# Side-chain changes in a minibinder against a periplasmic heavy metal sensor

The starting design was an 89-residue, three-helix minibinder directed at a bacterial periplasmic heavy metal sensor.

Target sequence: MLVNTLNRILTGLMVLLPVAAAAQDVPVGKWWQDSRVTHQLNLSPAEIEKLDQAYIENRRRLIQKKSDVEAQQFELEAIIEKKQFDERAAQQQFQRLENERTNLSRSRFQFLMEVRKILGPDRFQNLRNIYEGAPPASPQGNKSRTHSPRQQP

Starting binder sequence: SMEELKALLRFLAKQFIESTLSFARRFLSGQPTTSEDIRDLIEMGQELYAVARQVGNELVANTAKEIIELLKEFLPDFEEEMRRRRAAQ

The predicted pose of the binder on its target:
């Protein structure tokens, strides 16, 4: 029973894999405070400050959006728990809840987009390569590899 | 824009897969897991479902909905298994 349910969950995740494989993401945490990363990306002190500020503003936004989602969840629960169930009101409130979840999700993604603006496309890709296990490349020489430096992107 | 929503969808799908696999690995290896972990996964699935509906991706939306329901079914079985593991210690 338990293992069967878990296997069904894991099977469903496999359906999502092609969508996830095309995802863009950045490492968790304040990676711009790791000296290895700041050297490999050649981050200026000004860029580090911009990343700190973008992170703080995004955290503030997430706190507000999580509160907004919680408020809409509460309103939906209140409708469902009424003695006289109003199905139309519940459907309308569920739509408001889904809209707020989408807004929260946009805020999670907004930090990724701000990072890309600060780094530019080349350093954004280098950041992802560092954390996806690729060896760091020198600016010119060791493009990966296998070795073919002629491969300039 | 629709392209932004599609990028968001891919991002959420990756996060949902990684978080669910992390939970499954910890649970199967006997590492600490809680009912709150499962509730967090359900919320992540609901975010994925909402965005998938906005994009019009029925495959992802239906898959997320199915996984959410399986996670809700898993929760009481998980709590029974945790009681069994305590009794076996």
């Amino acid at each position: 029973m338990l293992v069967n349910t878990l296997n069904r969950i894991l099977t469903g995740l496999m359906v999502l894999l092609p969508v996830a494989a095309a995802a863009q993401d950045v490492p968790v945490g304040k990676w711009w405070q790791d000296s290895r990363v700041t050297h490999q990306l050649n981050l200026s002190p000004a860029e580090i400050e911009k990343l700190d500020q973008a992170y703080i503003e995004n955290r503030r936004r997430l706190i507000q959006k999580k509160s907004d989602v919680e408020a809409q969840q509460f309103e939906l629960e209140a409708i469902i728990e009424k003695k006289q169930f109003d199905e139309r009101a519940a459907q309308q409130q569920f739509q408001r809840l889904e809209n707020e979840r989408t807004n929260l999700s946009r805020s999670r993604f907004q930090f990724l987009m701000e990072v890309r603006k600060i780094l530019g496309p080349d350093r954004f890709q280098n950041l992802r390569n560092i954390y996806e296990g690729a060896p760091p490349a020198s600016p010119q020489g060791n493009k990966s590899r296998t070795h073919s430096p002629r491969q300039q992107p | 824009s629709m392209e932004e929503l599609k990028a968001l969808l891919r991002f959420l799908a990756k996060q949902f897969i990684e978080s669910t696999l992390s939970f499954a690995r910890r649970f199967l290896s006997g590492q600490p897991t809680t009912s709150e972990d499962i509730r967090d996964l359900i919320e992540m699935g609901q975010e994925l479902y909402a965005v998938a509906r906005q994009v019009g991706n029925e495959l992802v939306a239906n898959t997320a909905k199915e996984i959410i329901e399986l996670l809700k079914e898993f929760l009481p079985d998980f709590e029974e298994e945790m009681r069994r593991r305590r009794a076996a210690q």

All structures and binding changes described here were predicted by computation, not observed in an experiment.

The binder met the target at two surfaces. Helix 3 and much of helix 1 lay along the target's largely hydrophobic N-terminal helix, from L2 to A22. Helix 2 and the early turns of helix 1 faced a more polar helical stretch, from target E98 to F109, where binder E43, E47 and R53 formed salt bridges. Each variant was made from, and compared with, the best design so far, called the baseline.

## 1. L21V

Binder L21, in helix 1, rested against target L13. L21V was predicted to leave the interaction with the target essentially unchanged. Valine only grazed target L10 and L13, and binder T63 lost contact with target G12. Close packing at position 21 appeared dispensable, but with no gain the baseline stayed.

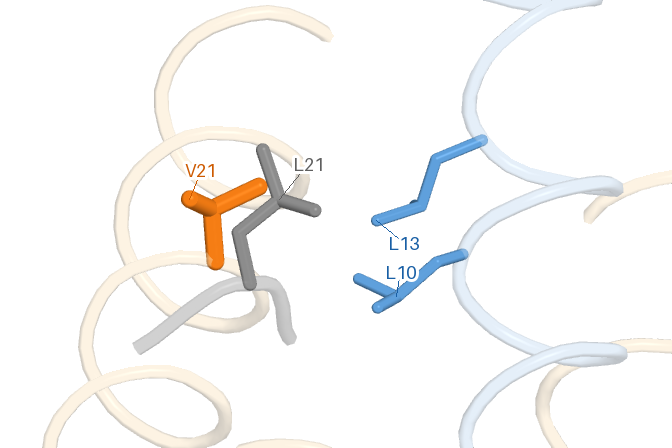
L21V beside target L10 and L13, with the old side chain in gray, the new one in orange and target residues in blue. Only one of the repeated predictions is pictured each time, with dashes for its possible hydrogen bonds; a bond that most other predictions lack is treated as absent in the text.

## 2. K14P

Binder K14, in helix 1, lay against target A20 and A23. With K14P, the binder ended up binding far worse in the model. Proline reached only A20, and binder R10, A13 and I17 each lost a contact. Proline cannot donate a backbone hydrogen bond, so it probably distorted the helix that carried these residues.

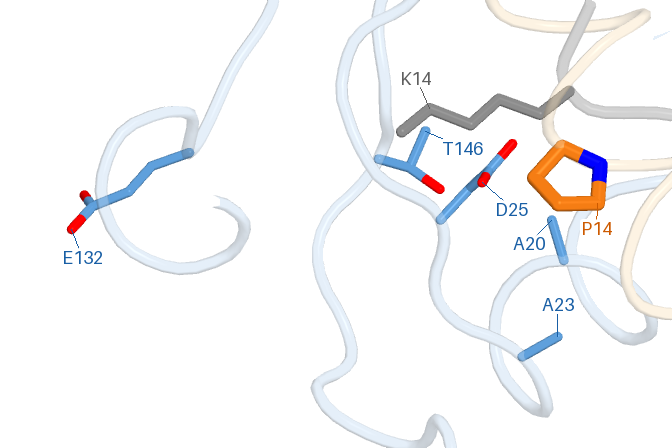
K14P with target A20, A23, D25 and E132.

## 3. L5F

Binder L5, early in helix 1, only brushed target T102 and R106. The variant carrying L5F was a comparable predicted hit to the baseline. Phenylalanine settled against both residues, and binder L9 gained contact with target V19. The added contact brought no clear benefit, and the change was not kept.

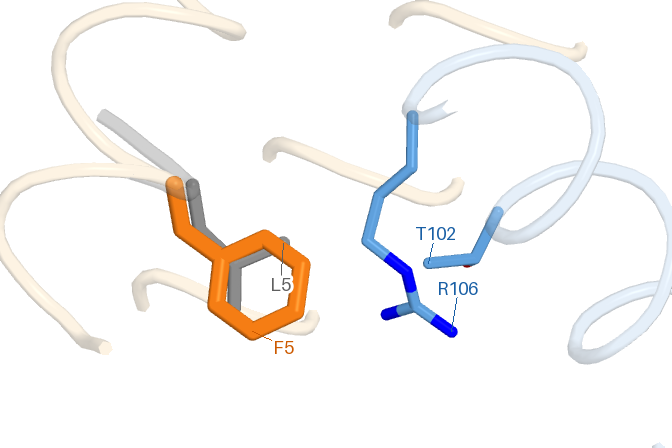
L5F with target T102 and R106.

## 4. A50K

Binder A50, in helix 2, made light contact with target E98, R101 and T102. A50K greatly weakened the predicted interaction. Lysine found no stable partner, while binder L8 lost target S105 and R106, and binder L12 lost S105. A long, charged side chain probably could not fit here without shifting the binder off this surface.

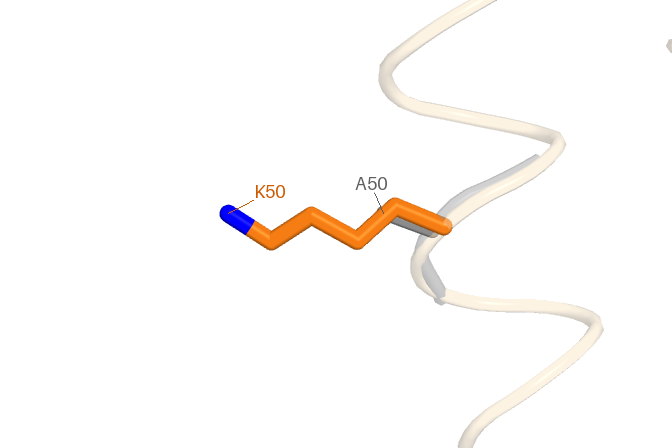
A50K, with the old binder laid onto the new pose and no target residue close enough to be drawn.

## 5. F11Q

Binder F11, in helix 1, sat against target D25, R108 and F109. F11Q left the binder with poorer predicted binding. Glutamine merely skimmed target A23, Q24, R108, F109 and L112, and binder L8 lost contact with F109. The aromatic ring likely supplied a broad nonpolar face that a flexible amide could not replace.

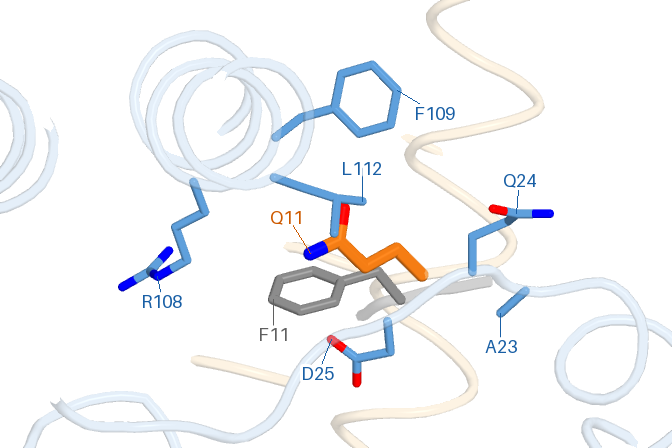
F11Q with target A23, Q24, D25, R108, F109 and L112.

## 6. F27G/E47D/L48F

Binder F27, in helix 1, grazed target L2 and L6. In helix 2, E47 touched target L104, hydrogen-bonded to S105 and formed a salt bridge with R108, while L48 brushed target L16. The triple variant was computed to be on a par with the baseline and was not kept.

G27 made no lasting contact, D47 bridged target R101 and R108, and F48 pressed against L16. Binder K14, I17 and L28 each lost a contact. Gains and losses may have canceled, but the individual effects could not be separated.

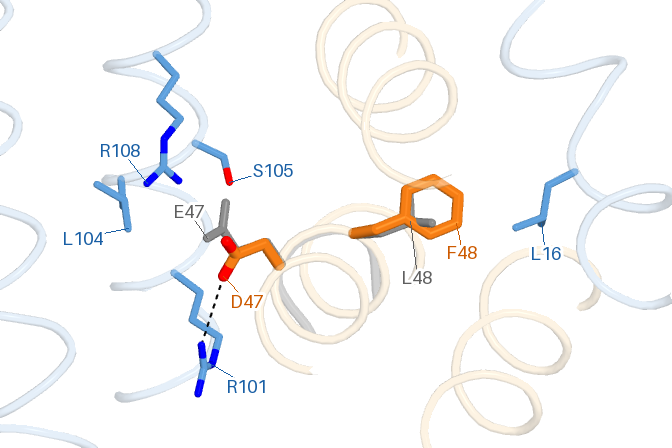
E47D and L48F with target L16, R101, L104, S105 and R108.

## 7. K14I

This variant returned to binder K14, beside target A20 and A23. K14I weakened the interaction in the model. Isoleucine kept both contacts and added target D25, so lost packing was not the explanation. Like proline, it removed a positive charge near an acidic residue, and its β-branched side chain suits a helix less well than lysine does. Either could have contributed.

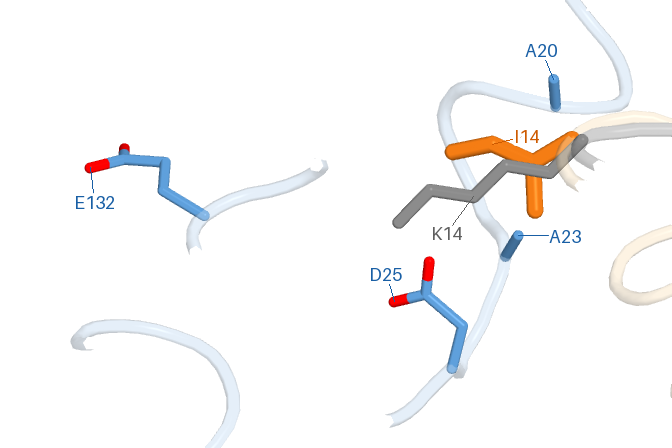
K14I with target A20, A23, D25 and E132.

## 8. A13M

Binder A13, in helix 1, fitted against target V19 and A20. With A13M, the binder was expected to bind less well. Methionine touched target L16 and V19 but not A20, and binder A7, R10 and K14 lost target F109, A22 and A20, respectively. The larger side chain probably acted as a wedge where alanine had allowed the helices to approach closely.

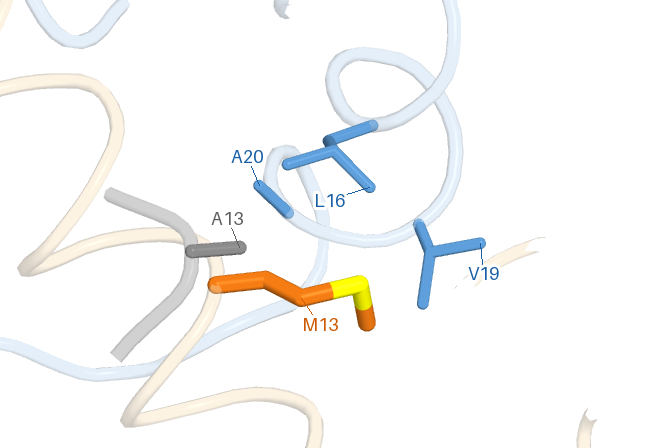
A13M with target L16, V19 and A20.

## 9. A50K/T63D/E81Q

Binder A50 lay lightly against target E98, R101 and T102. In helix 3, T63 contacted target G12, V15 and L16, and E81 contacted target L2. The combination was a far weaker predicted hit than the baseline.

D63 and Q81 kept the old contacts, K50 hydrogen-bonded to T102, and new contacts included a salt bridge between binder D40 and target K66. However, binder L8 and L12 lost the same partners as with A50K alone. That change was therefore the likely main cause, although an aspartate against nonpolar residues may also have been costly.

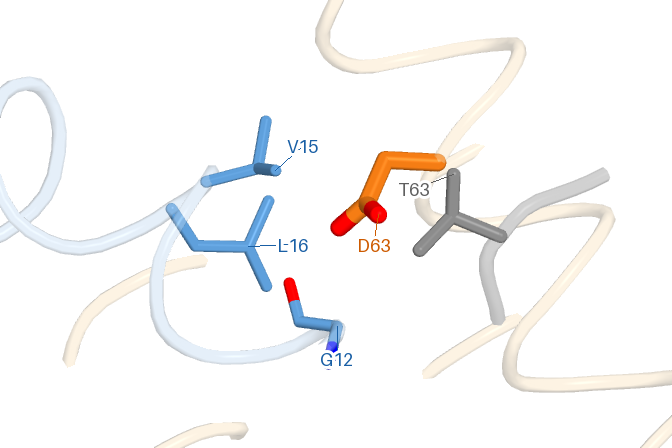
T63D with target G12, V15 and L16.

## 10. I17V/Y49R/Q54K

Binder I17, in helix 1, touched target L13, L16 and L17. In helix 2, Y49 lay against target E98 and Q54 against target T102. Together, the changes strengthened the predicted interaction, and this variant became the baseline.

V17 retained only L16 and R49 had no consistent partner, while K54 kept T102 and added packing and a hydrogen bond with target N99. Binder Q15 gained a hydrogen bond to target D25, and binder Q46 lost one to target R101. The new polar contacts may have helped, but no single change could be credited.

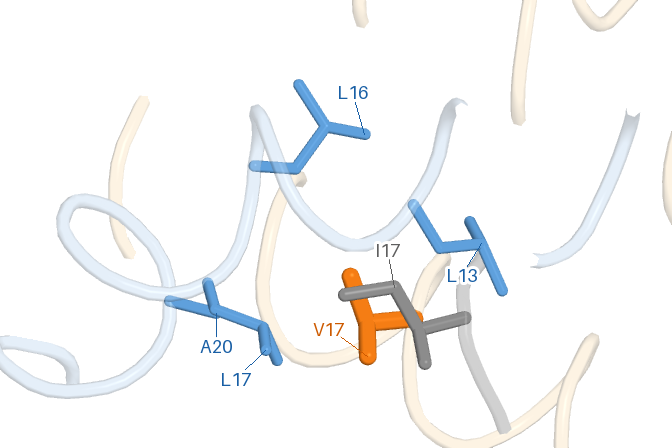
I17V with target L13, L16, L17 and A20.

## 11. E18K

Binder E18, in helix 1, placed its negative charge near that of target D25. With E18K, the binder ended up with better predicted binding. Lysine formed a salt bridge with D25, so a single change probably turned a repulsion into an attraction. E18K was carried into the baseline.

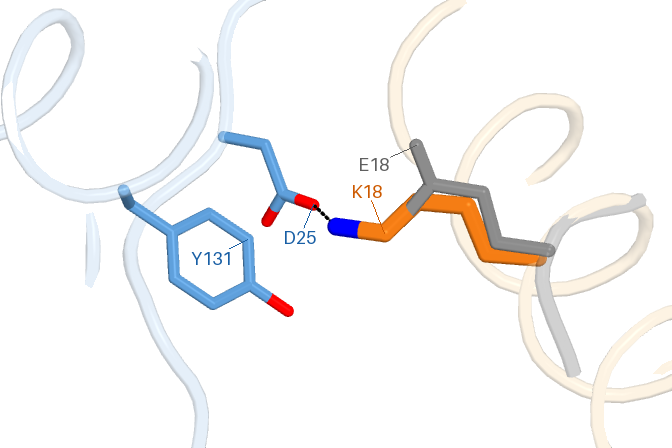
E18K with target D25 and Y131.

## 12. L70T

Binder L70, in helix 3, contacted target T5, R8 and I9. The L70T variant roughly matched the baseline as a predicted hit. Threonine kept these contacts and hydrogen-bonded to R8, while binder E73 gained a salt bridge with R8 and binder L48 met target L16. The polar gains may only have offset the smaller hydrophobic surface, and leucine was retained.

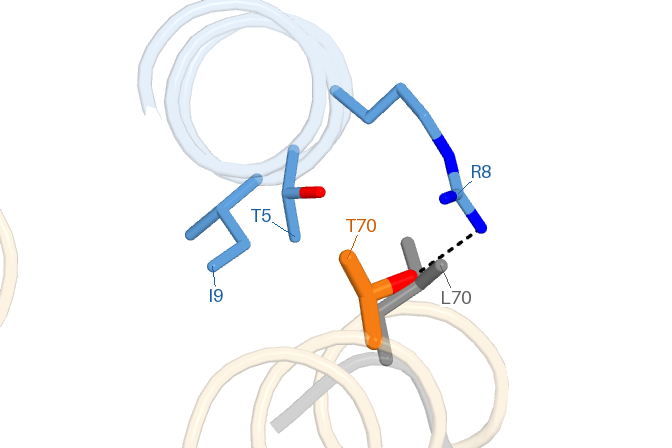
L70T with target T5, R8 and I9.

## 13. L12H/Q15R/F78W

In helix 1, binder L12 rested on target S105 and Q15 hydrogen-bonded to target D25. In helix 3, F78 just reached target L2. This set of changes weakened the modeled interaction.

H12 hydrogen-bonded to the backbone of S105 and touched target R108, while W78 remained marginal. R15 gave up the bond to D25 and lay against the like-charged R108. Repulsion was a plausible cause, as was a polar histidine in place of leucine, but neither was tested alone.

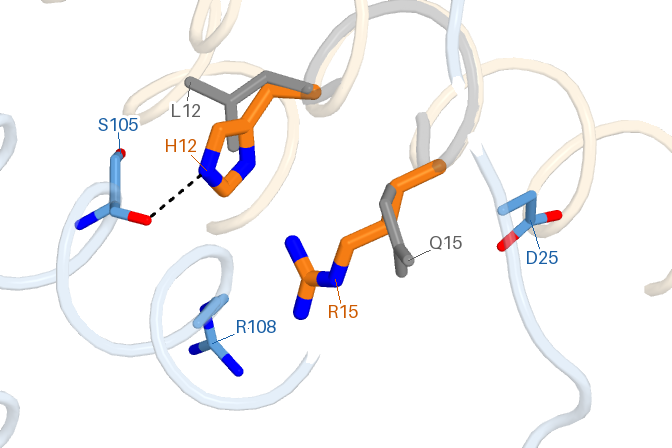
L12H and Q15R with target D25, S105 and R108.

## 14. R25S

Binder R25, in helix 1, had no persistent contact with the target. After R25S, the binder was predicted to bind about as well as before. Serine found no partner either, as expected for a position outside the interface, and the baseline stood.

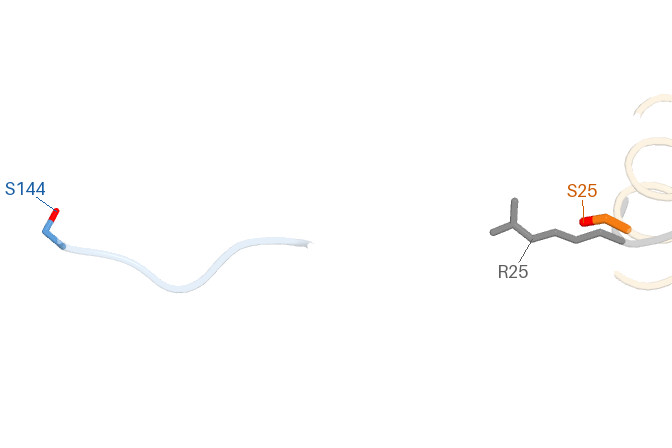
R25S with target S144.

## 15. R49F

Binder R49, acquired in variant 10, had no regular target partner. R49F gave a computed hit comparable to the baseline and was not adopted. Phenylalanine grazed target F94 and E98. At target R101, binder Q46 regained its hydrogen bond while binder E43 lost its salt bridge. The tolerance suggested that arginine at position 49 was not essential to the earlier gain.

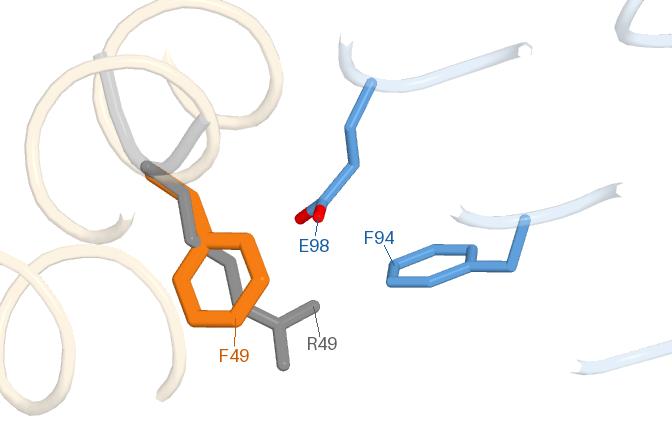
R49F with target F94 and E98.

## 16. L8M

Binder L8, in helix 1, lay against target S105, R106 and F109. L8M strengthened the predicted interaction and joined the baseline. Methionine touched the same residues, so the contacts did not explain the gain. Its flexible, unbranched side chain may have fitted the surface more closely.

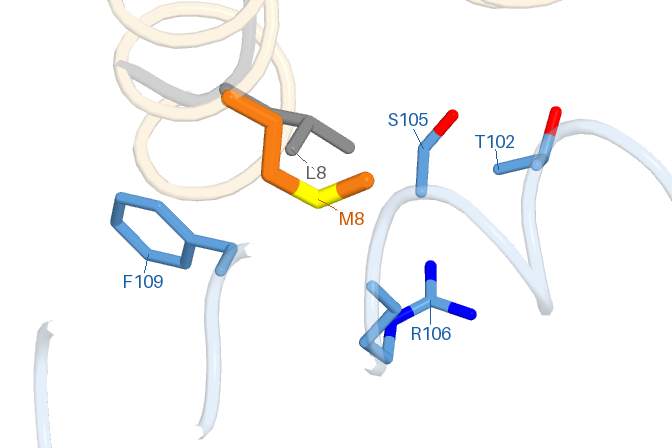
L8M with target T102, S105, R106 and F109.

## 17. F16W

Binder F16, in helix 1, contacted target L13 and L16. With F16W, predicted binding remained much as before. Tryptophan held L16 but lost L13, as did binder L21. The larger ring seemed to be accommodated without advantage, and phenylalanine stayed.

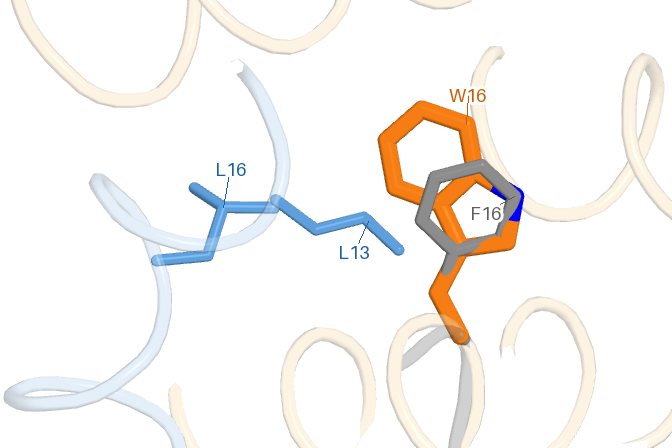
F16W with target L13 and L16.

## The final design

The best design was variant 16, which carried L8M/I17V/E18K/Y49R/Q54K. It was predicted to bind far better than the starting design, and its interface was modeled with confidence.

Final binder sequence: SMEELKAMLRFLAKQFVKSTLSFARRFLSGQPTTSEDIRDLIEMGQELRAVARKVGNELVANTAKEIIELLKEFLPDFEEEMRRRRAAQ

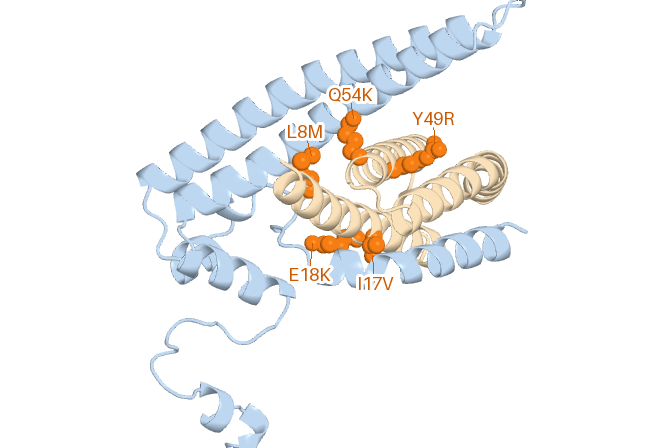
The final complex, with the target in pale blue, the binder in pale orange and side chains that differ from the start as orange spheres.

## What this target wants from a binder

The predictions favor a largely nonpolar face along the target's N-terminal helix, supplied here by binder F16, V17, L21, V60, I67, L71 and F74. Size was negotiable at positions 16 and 21. Around target F109, they favor aromatic F11 and a hydrophobic residue at position 8, where methionine outperformed leucine.

Near target D25, the model prefers lysine at binder positions 14 and 18, both of which formed salt bridges with it in the final design, alongside a hydrogen bond from Q15. Helix 2 offered complementary polar groups: binder E43 for target R101, E47 for R108, R53 for E98 and K54 for N99, although their separate contributions were not established.

The predictions favor keeping binder positions 13 and 50 small. They argue against proline within helix 1, a polar replacement for F11, an acidic residue beside target D25 and, less certainly, a basic residue against target R108. Extra contacts at positions 5 and 70 did not raise predicted affinity. Above all, the model favors matched charges and side chains that fit without displacing their neighbors.